# Designing a nanobody against acetolactate synthase 2 small subunit

Target, acetolactate synthase 2 small subunit from Echinimonadaceae: MTTSAQSTASQAGQQHTISIEAQDRPATVERLLRVIRHRGYRLCRMAVESSQEDERIALSVTVASDKSVVLLQNQLSKLVDVSSVEITSAETNPLRISA

Starting nanobody, numbered sequentially along the chain: QVQLQESGGGLVQAGGSLRLSCAASGSIFRIDFVDWDRQAPGKQRELVATIYSNGSTDYADSVKGRFTISRDNAKNTVYLQMNSLKPEDTAVYYCNALIETRSGRIGDYWGQGTQVTVSS

Co-folded model of the target and the binder:
Amino acid sequence: MTTSAQSTASQAGQQHTISIEAQDRPATVERLLRVIRHRGYRLCRMAVESSQEDERIALSVTVASDKSVVLLQNQLSKLVDVSSVEITSAETNPLRISA
Amino acid sequence: QVQLQESGGGLVQAGGSLRLSCAASGSIFRIDFVDWDRQAPGKQRELVATIYSNGSTDYADSVKGRFTISRDNAKNTVYLQMNSLKPEDTAVYYCNALIETRSGRIGDYWGQGTQVTVSS
């Protein structure tokens, strides 16, 4: 095989973990979850940690989908009150097959 | 209550243009984003374009360079300008939005859809 690796992208049910930092406003968690569901990602695990002193919230969510997690990252980053979105588990990244 | 209504669909020849409108009405506090989706018969629904509250946009690869999403905040209306239309763009187009109402509820709202038919 050449140095190109086989694409491992987009198997049904493949999981990715995303870390989200946001403002802790009344509807922040609900907005994030609605985007995830509306875009067709299945929620597998969620952990939420809030800081009362900072009015900040950190989420770690694991989602399953055959869709690109990078696309989800970009969409979540554009939401109101979201400060950062980072992919912390990227099994299909990269299909950077080099020869 | 909050309602979304699409308009502007119709029949157009390939290469032509249409402008869809999505008007939001009701007791709206904030619209977080507006999507345009489309669904052709026998096909899965496809996300076409998104405009976010900060004005940024996203497009499906199949429409980049041909479609432009924009909004008029004073009218609570989002537009989809569709240029260089192809028969493959034939579908029912839906707007949908994540909306916070003045009562504090947040929900997904969908219009009834508007048919776009592109003849070759």
């Amino acid at each position: 095989m050449t140095t190109s690796a086989q694409s491992t992208a987009s198997q049904a049910g493949q999981q990715h973990t995303i870390s989200i930092e946001a403002q802790d406003r009344p509807a922040t968690v609900e907005r994030l979850l609605r985007v995830i569901r509306h875009r067709g990602y299945r929620l597998c695990r969620m952990a939420v940690e809030s800081s009362q002193e900072d009015e900040r919230i950190a989420l770690s969510v694991t989602v399953a989908s055959d869709k690109s997690v990078v696309l989800l990252q970009n969409q979540l980053s554009k939401l109101v009150d979201v400060s950062s979105v980072e992919i912390t588990s990227a099994e299909t990244n990269p299909l950077r097959i080099s020869a | 209550q909050v309602q979304l209504q699409e308009s502007g669909g119709g029949l157009v020849q390939a290469g032509g243009s249409l402008r869809l409108s999505c008007a939001a009405s009701g007791s709206i506090f904030r619209i977080d984003f507006v999507d345009w989706d489309r669904q052709a018969p026998g096909k899965q629904r496809e996300l076409v374009a998104t405009i976010y509250s900060n004005g940024s946009t996203d497009y499906a690869d199949s429409v980049k360079g041909r479609f432009t999403i924009s909004r008029d905040n004073a009218k609570n209306t989002v537009y989809l300008q569709m240029n260089s239309l192809k028969p493959e763009d034939t579908a029912v187009y839906y707007c949908n939005a994540l909306i916070e109402t003045r009562s504090g509820r947040i929900g997904d709202y969908w219009g009834q859809g508007t048919q776009v038919t592109v003849s070759s």

All structures and binding effects here are computed rather than measured, and may be mistaken.

## Candidate 1

Problem: Binder Asp35, in CDR1, forms a salt bridge with target Arg39. Does Asp35→Gly cost any predicted binding?

Solution: No, predicted binding holds. Glycine makes no stable target contact, so the bridge seems dispensable in this setting. The starting nanobody remains the working design.

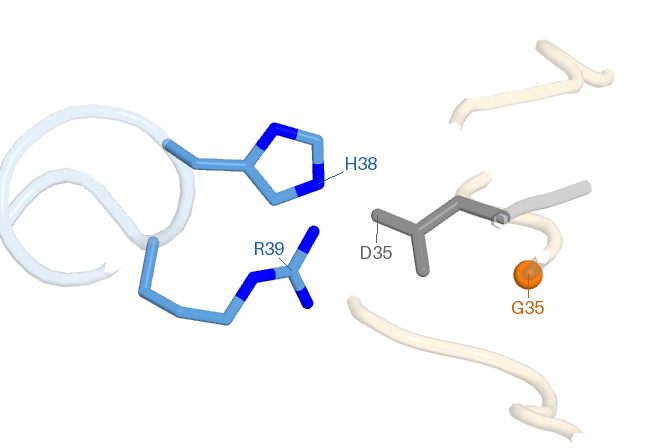
Asp35→Gly near target His38 and Arg39, with the old side chain gray, the new one orange and target residues blue. Throughout, dashed lines are the polar contacts of just the one model drawn; some don't hold up in repeat predictions, and the text doesn't count them.

## Candidate 2

Problem: Binder Ile106, in CDR3, rests against target Ala27 and Arg31, with a backbone hydrogen bond to Arg34. Is the Ile106→Val variant modelled as tighter or looser?

Solution: Neither; predicted affinity is about level, and the mutation is not kept. The shorter valine retains only target Ala27, while binder Tyr52 gains target Leu79, perhaps compensating.

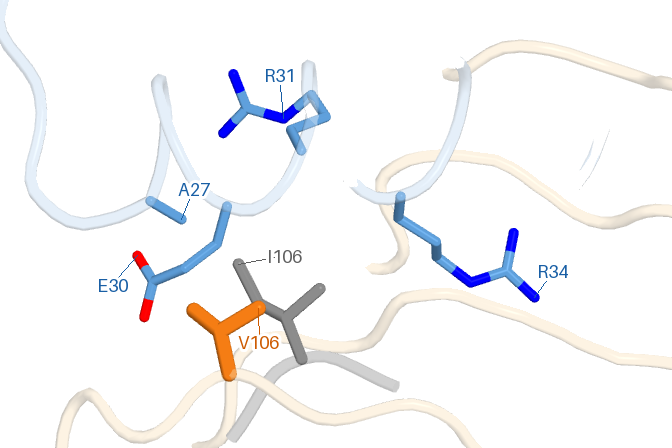
Ile106→Val near target Ala27, Glu30, Arg31 and Arg34.

## Candidate 3

Problem: Binder Thr57, in CDR2, only grazes target Lys78. Is Thr57→Tyr likely to strengthen binding?

Solution: No, it is predicted to be neutral, and threonine stays. Tyrosine makes a backbone hydrogen bond to target Lys78, and binder Tyr52 reaches target Leu79. Binder Glu100 and Ile106 lose target Arg31, however, so the changes may cancel.

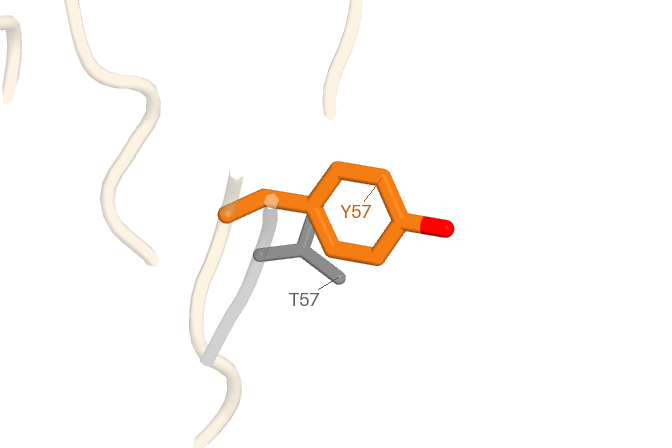
Thr57→Tyr, with no target residue near enough to draw.

## Candidate 4

Problem: Binder Ser53, in CDR2, brushes target Val80. In CDR3, Leu98 lies against target Arg31 and Arg34, and Ile106 meets both plus Ala27. Does Ser53→Phe + Leu98→Met + Ile106→Val cost any predicted binding?

Solution: No, it gains predicted binding and becomes the working design. Phe53 settles against target Val80, Met98 against Arg31 and Val106 against Ala27. Binder Phe33 and Asp35 pick up target Arg34, and Tyr52 gains target Leu79, though Glu100 loses its salt bridge. Covering a nonpolar valine with an aromatic ring plausibly helps, but no mutation can take sole credit.

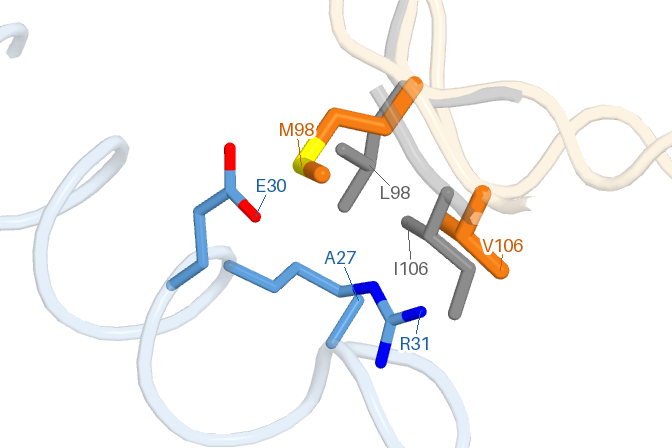
Ile106→Val + Leu98→Met near target Ala27, Glu30 and Arg31, with the old binder overlaid on the new pose.

## Candidate 5

Problem: Binder Arg30, in CDR1, touches target Val80 and pairs with Asp81, but sits near the target's like-charged Arg25 and Arg31. Is the Arg30→Ile variant modelled as tighter or looser?

Solution: Looser, by prediction, so arginine stays. Isoleucine keeps target Val80 but cannot pair with Asp81. Despite some gains elsewhere, binder Phe33 and Asp35 lose target Arg34. Here the arginine's salt bridge may outweigh the nearby repulsion.

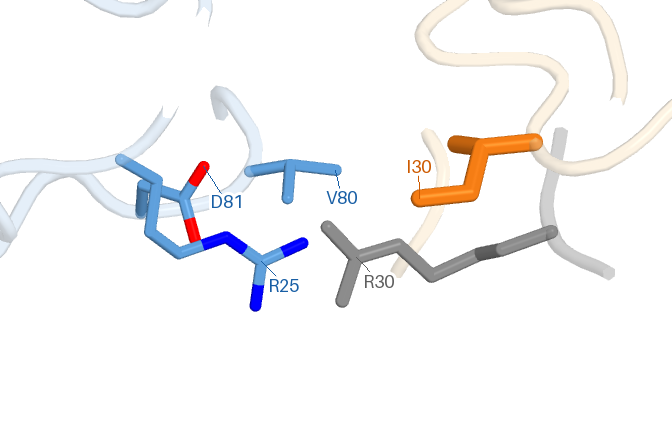
Arg30→Ile near target Arg25, Val80 and Asp81.

## Candidate 6

Problem: Binder Asn96, in CDR3, hydrogen-bonds to target Arg34. Is Asn96→Tyr likely to strengthen binding?

Solution: Yes, the predicted gain is large, and this becomes the working design. Tyr96 lies against target His38, as binder Phe33 now does in place of target Arg34. Binder Met98 reaches target Val35, and Glu100 regains its bridge to target Arg31. Aromatic rings around the histidine probably more than repay the contacts given up.

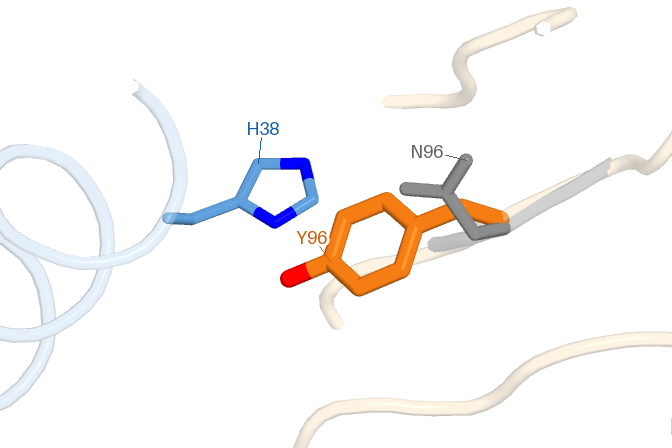
Asn96→Tyr beside target His38, with the old binder overlaid on the new pose.

## Candidate 7

Problem: Binder Phe33, in CDR1, nestles among target Val35, His38, Arg39 and Leu79. CDR2's Asn54 skims target Lys78, and CDR3's Asp108 forms salt bridges with target Arg34 and Arg37. Does Phe33→Tyr + Asn54→Leu + Asp108→Tyr cost any predicted binding?

Solution: Yes, predicted binding falls sharply, and the set is dropped. Tyr33 keeps only target Val35 and Leu79, and Leu54 finds no lasting partner. Tyr108 touches target Arg34 and hydrogen-bonds to His38, but both bridges are gone. Lost charge pairing and poorer packing may share the blame.

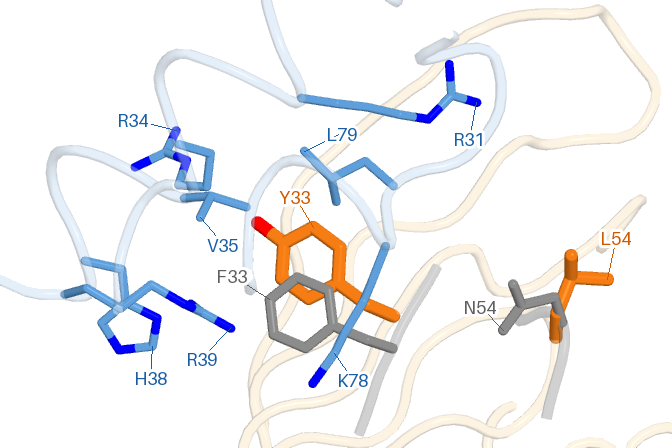
Phe33→Tyr + Asn54→Leu with target residues including Val35, His38, Arg39, Lys78 and Leu79.

## Candidate 8

Problem: Binder Tyr96 rests on target His38. Is the Tyr96→Trp variant modelled as tighter or looser?

Solution: Much looser in the model, so tyrosine stays. Tryptophan still meets target His38, but binder Phe33 no longer does, and binder Arg30 loses its bridge to target Asp81. The larger ring may crowd its neighbours out of position.

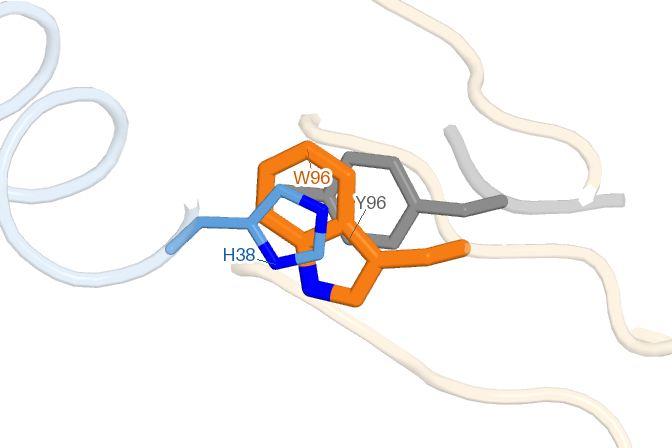
Tyr96→Trp beside target His38.

## Candidate 9

Problem: Starting again with binder Tyr96 against target His38, is Tyr96→Ser likely to strengthen binding?

Solution: No, it is predicted to weaken binding and is discarded. Serine hydrogen-bonds to target Arg34, as asparagine does, and the contacts that binder Phe33, Met98 and Glu100 gain with tyrosine disappear. A small polar residue seems unable to support that arrangement.

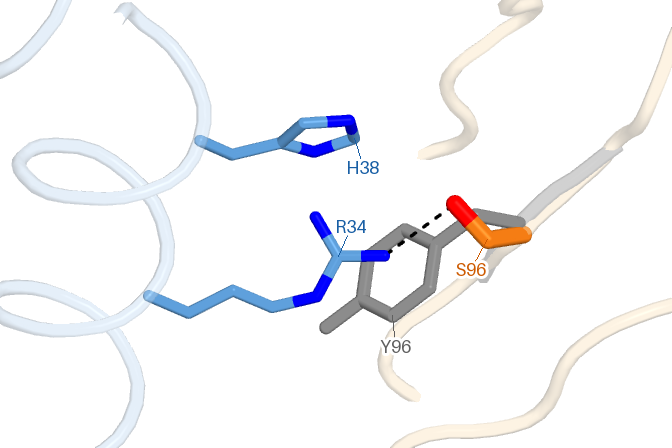
Tyr96→Ser near target Arg34 and His38, with the old binder overlaid on the new pose.

## Candidate 10

Problem: Binder Phe33 contacts target Val35, His38, Arg39 and Leu79. Binder Asp35 hydrogen-bonds to target His38 and pairs with Arg39, while CDR2's Asp58 does likewise with target Asn74 and Lys78. Does Phe33→Ile + Asp35→Pro + Asp58→Tyr cost any predicted binding?

Solution: Yes, the predicted loss is large, and the working design stands. The variant cannot be placed reliably on the target, so contacts offer no explanation. Removing a ring and two acids from a positively charged site is a plausible cause.

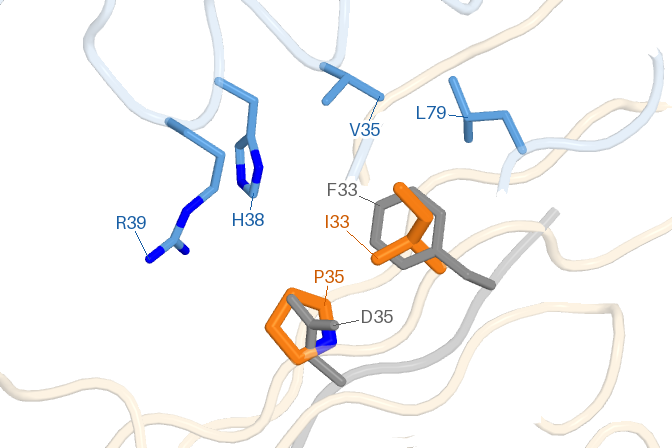
Phe33→Ile + Asp35→Pro with target Val35, His38, Arg39 and Leu79.

## Candidate 11

Problem: In the binder's CDR2, Thr50 just reaches target Arg39, Tyr52 leans on target Lys78, and Asp58 bonds with target Asn74 and Lys78. Is the Thr50→His + Tyr52→Asp + Asp58→Gln variant modelled as tighter or looser?

Solution: Far looser, by prediction, and it is set aside. No trustworthy binding arrangement emerges. Two partners of target Lys78 change at once, which may matter, but the effects cannot be separated.

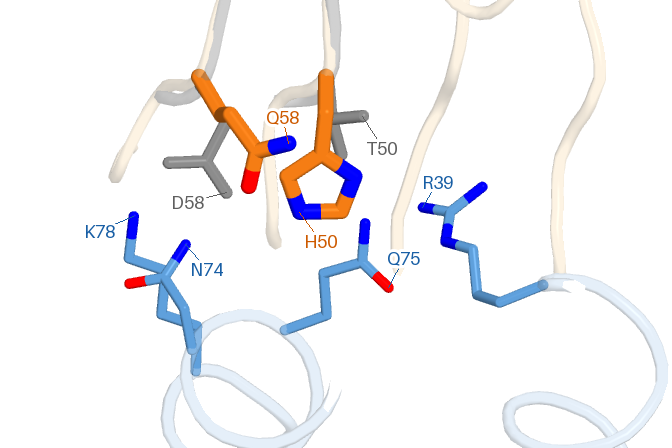
Asp58→Gln + Thr50→His near target Arg39, Asn74, Gln75 and Lys78, with the variant overlaid on the earlier pose.

## Candidate 12

Problem: Binder Tyr52 lies against target Lys78. Is Tyr52→Leu likely to strengthen binding?

Solution: No, predicted binding is far weaker, and tyrosine stays. The modelled complex is too uncertain to yield contacts. An aromatic face can support a lysine's long chain and attract its charge, so a merely nonpolar replacement may be insufficient.

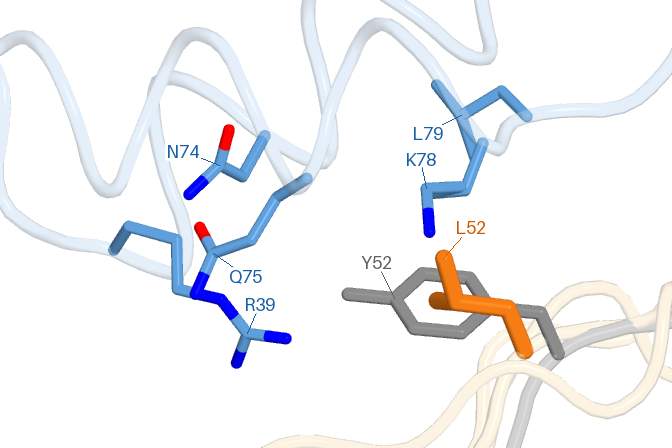
Tyr52→Leu with target Arg39, Asn74, Gln75, Lys78 and Leu79.

## Candidate 13

Problem: Binder Phe53 covers target Val80, Asp58 bonds with target Asn74 and Lys78, and CDR3's Glu100 pairs with target Arg31. Does Phe53→Tyr + Asp58→Asn + Glu100→Arg cost any predicted binding?

Solution: Yes, much predicted binding is lost, and none is kept of the three mutations. Tyr53 still covers target Val80, but Asn58 only brushes target Leu71 and Gln75. Arg100 pairs with target Asp81 while approaching like-charged Arg31. Giving up two acids probably hurts, though neither change is tested alone.

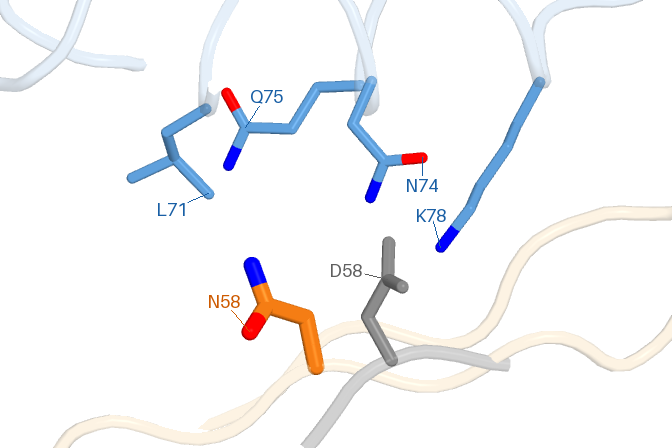
Asp58→Asn near target Leu71, Asn74, Gln75 and Lys78.

## Candidate 14

Problem: Binder Val106 touches target Glu30 and Arg34, with a backbone hydrogen bond to the latter. Is the Val106→Leu variant modelled as tighter or looser?

Solution: Tighter, by prediction, and it becomes the working design. Leucine keeps those contacts and adds target Arg31. Its longer reach probably covers more of the carbon stems of this helix's charged side chains.

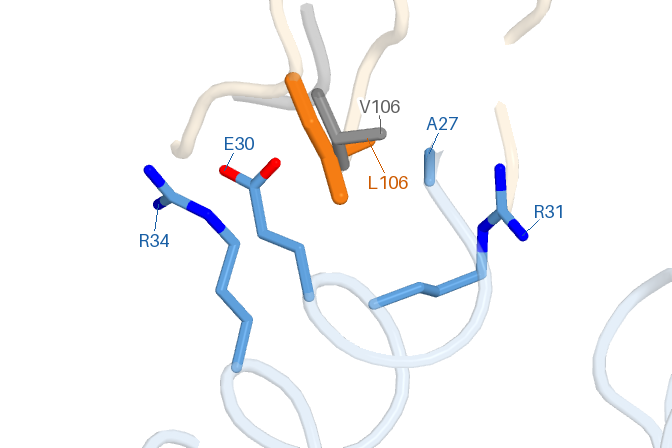
Val106→Leu near target Ala27, Glu30, Arg31 and Arg34.

## Candidate 15

Problem: Binder Thr57 has a backbone hydrogen bond to target Lys78, Tyr96 rests on target His38, and Glu100 pairs with target Arg31. Is Thr57→Pro + Tyr96→Phe + Glu100→Ala likely to strengthen binding?

Solution: No, predicted binding weakens, and the set is dropped. Pro57 and Phe96 preserve the old contacts, but Ala100 has no stable partner and binder Ser56 loses target Lys78. The missing salt bridge, the missing hydroxyl or proline's rigidity could each contribute.

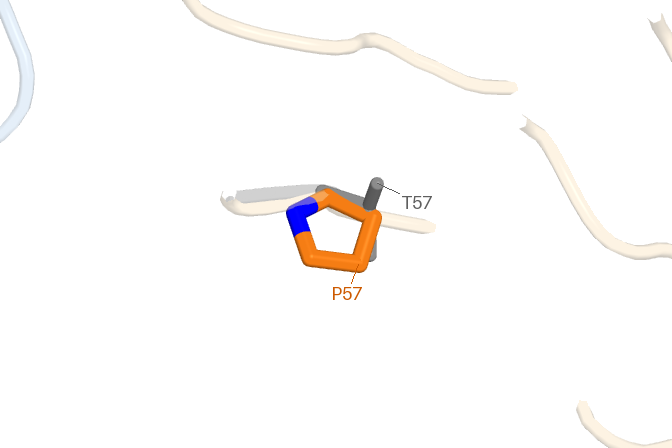
Thr57→Pro, with no target residue near enough to draw.

## Candidate 16

Problem: Binder Asp35 hydrogen-bonds to target His38 and forms a salt bridge with Arg39. Does Asp35→Thr cost any predicted binding?

Solution: Yes, the predicted cost is large, and aspartate stays. Threonine makes no lasting contact, and binder Phe33, Thr57 and Met98 lose target His38, Lys78 and Val35, respectively. Glycine is tolerated here in the starting nanobody, where the aspartate has no bond to His38. The acid may matter more once Tyr96 is present, or branched threonine may fit poorly.

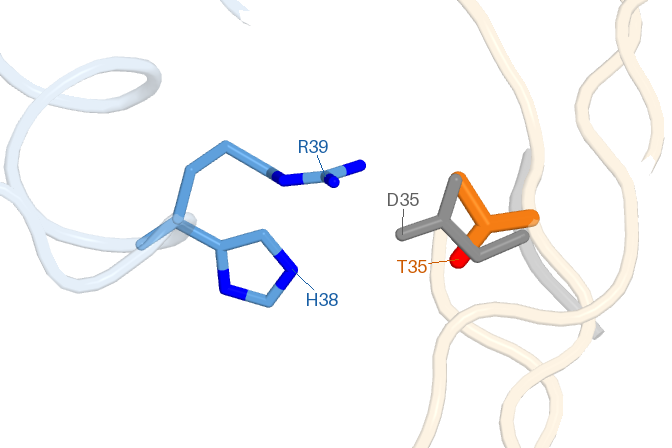
Asp35→Thr near target His38 and Arg39.

## Candidate 17

Problem: Binder Thr57 meets target Lys78 through a backbone hydrogen bond. Is the Thr57→Glu variant modelled as tighter or looser?

Solution: Neither; predicted affinity roughly matches the working design, which is retained. Glutamate only grazes target Lys78 and forms no salt bridge. As with tyrosine here, the side chain seems to contribute little.

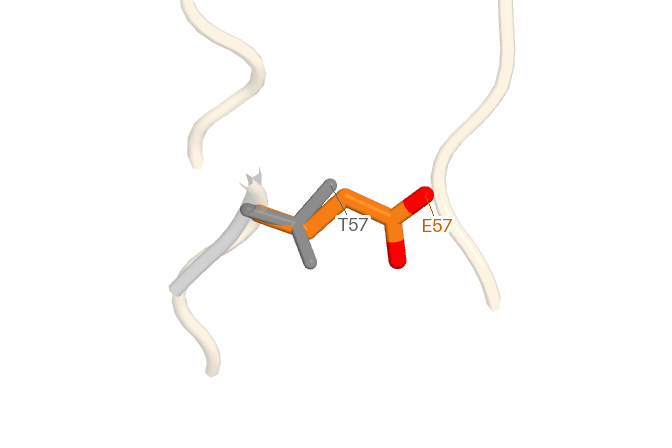
Thr57→Glu, with no target residue near enough to draw.

## Candidate 18

Problem: Binder Tyr52 and Phe53 rest on target Lys78 and Val80, respectively. Binder Leu106 spans target Glu30, Arg31 and Arg34, with a backbone hydrogen bond to Arg34. Is Tyr52→Phe + Phe53→Tyr + Leu106→Glu likely to strengthen binding?

Solution: No, predicted binding drops steeply, and the set is discarded. Phe52 touches target Gln75, Lys78 and Leu79, and Tyr53 keeps target Val80. Glu106 trades leucine's contacts for a bridge to target Arg31, while binder Glu100 loses its own. That looks like a poor exchange, though the ring changes may also matter.

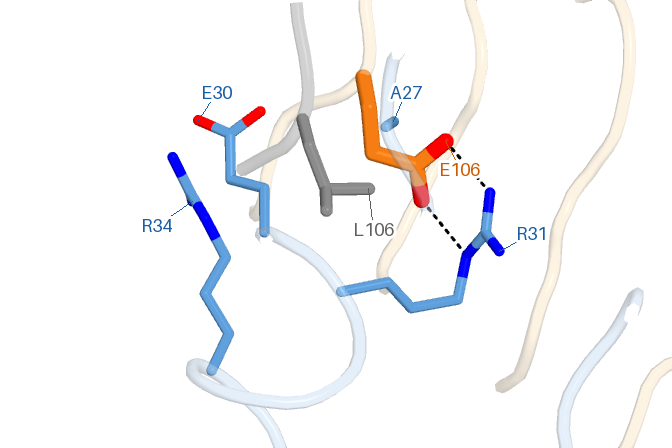
Leu106→Glu near target Ala27, Glu30, Arg31 and Arg34.

## What the predictions favor

The best design carries Ser53→Phe + Asn96→Tyr + Leu98→Met + Ile106→Leu. It is predicted to bind far better than the start, with a confidently modelled interface.

Final sequence: QVQLQESGGGLVQAGGSLRLSCAASGSIFRIDFVDWDRQAPGKQRELVATIYFNGSTDYADSVKGRFTISRDNAKNTVYLQMNSLKPEDTAVYYCYAMIETRSGRLGDYWGQGTQVTVSS

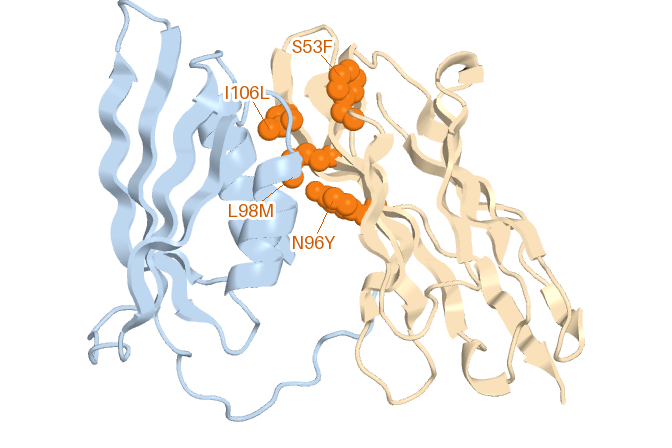
The final complex, with the target pale blue, the binder pale orange and the side chains that differ from the start as orange spheres.

The predictions favor well-placed acids against this positively charged, mostly helical site. Binder Asp32 and Glu100 pair with target Arg31, Asp35 with target Arg39, Asp58 with target Lys78, and Asp108 with target Arg34 and Arg37. An extra acid at binder position 57 brings no predicted gain, and arginine is preferred to isoleucine at binder position 30.

Among these charges, the predictions favor fitted rings: binder Tyr96 and Phe33 around target His38, Tyr52 on target Lys78 and, less certainly, Phe53 on target Val80. Nonpolar chains complete the interface, with binder Met98 on target Arg34 and Val35, and leucine preferred to valine at binder position 106.

The predictions argue against tryptophan or a small polar residue at binder position 96, leucine at 52 and threonine at 35. They also disfavor the combinations that strip acids from binder positions 58, 100 or 108, although those losses are never tested singly.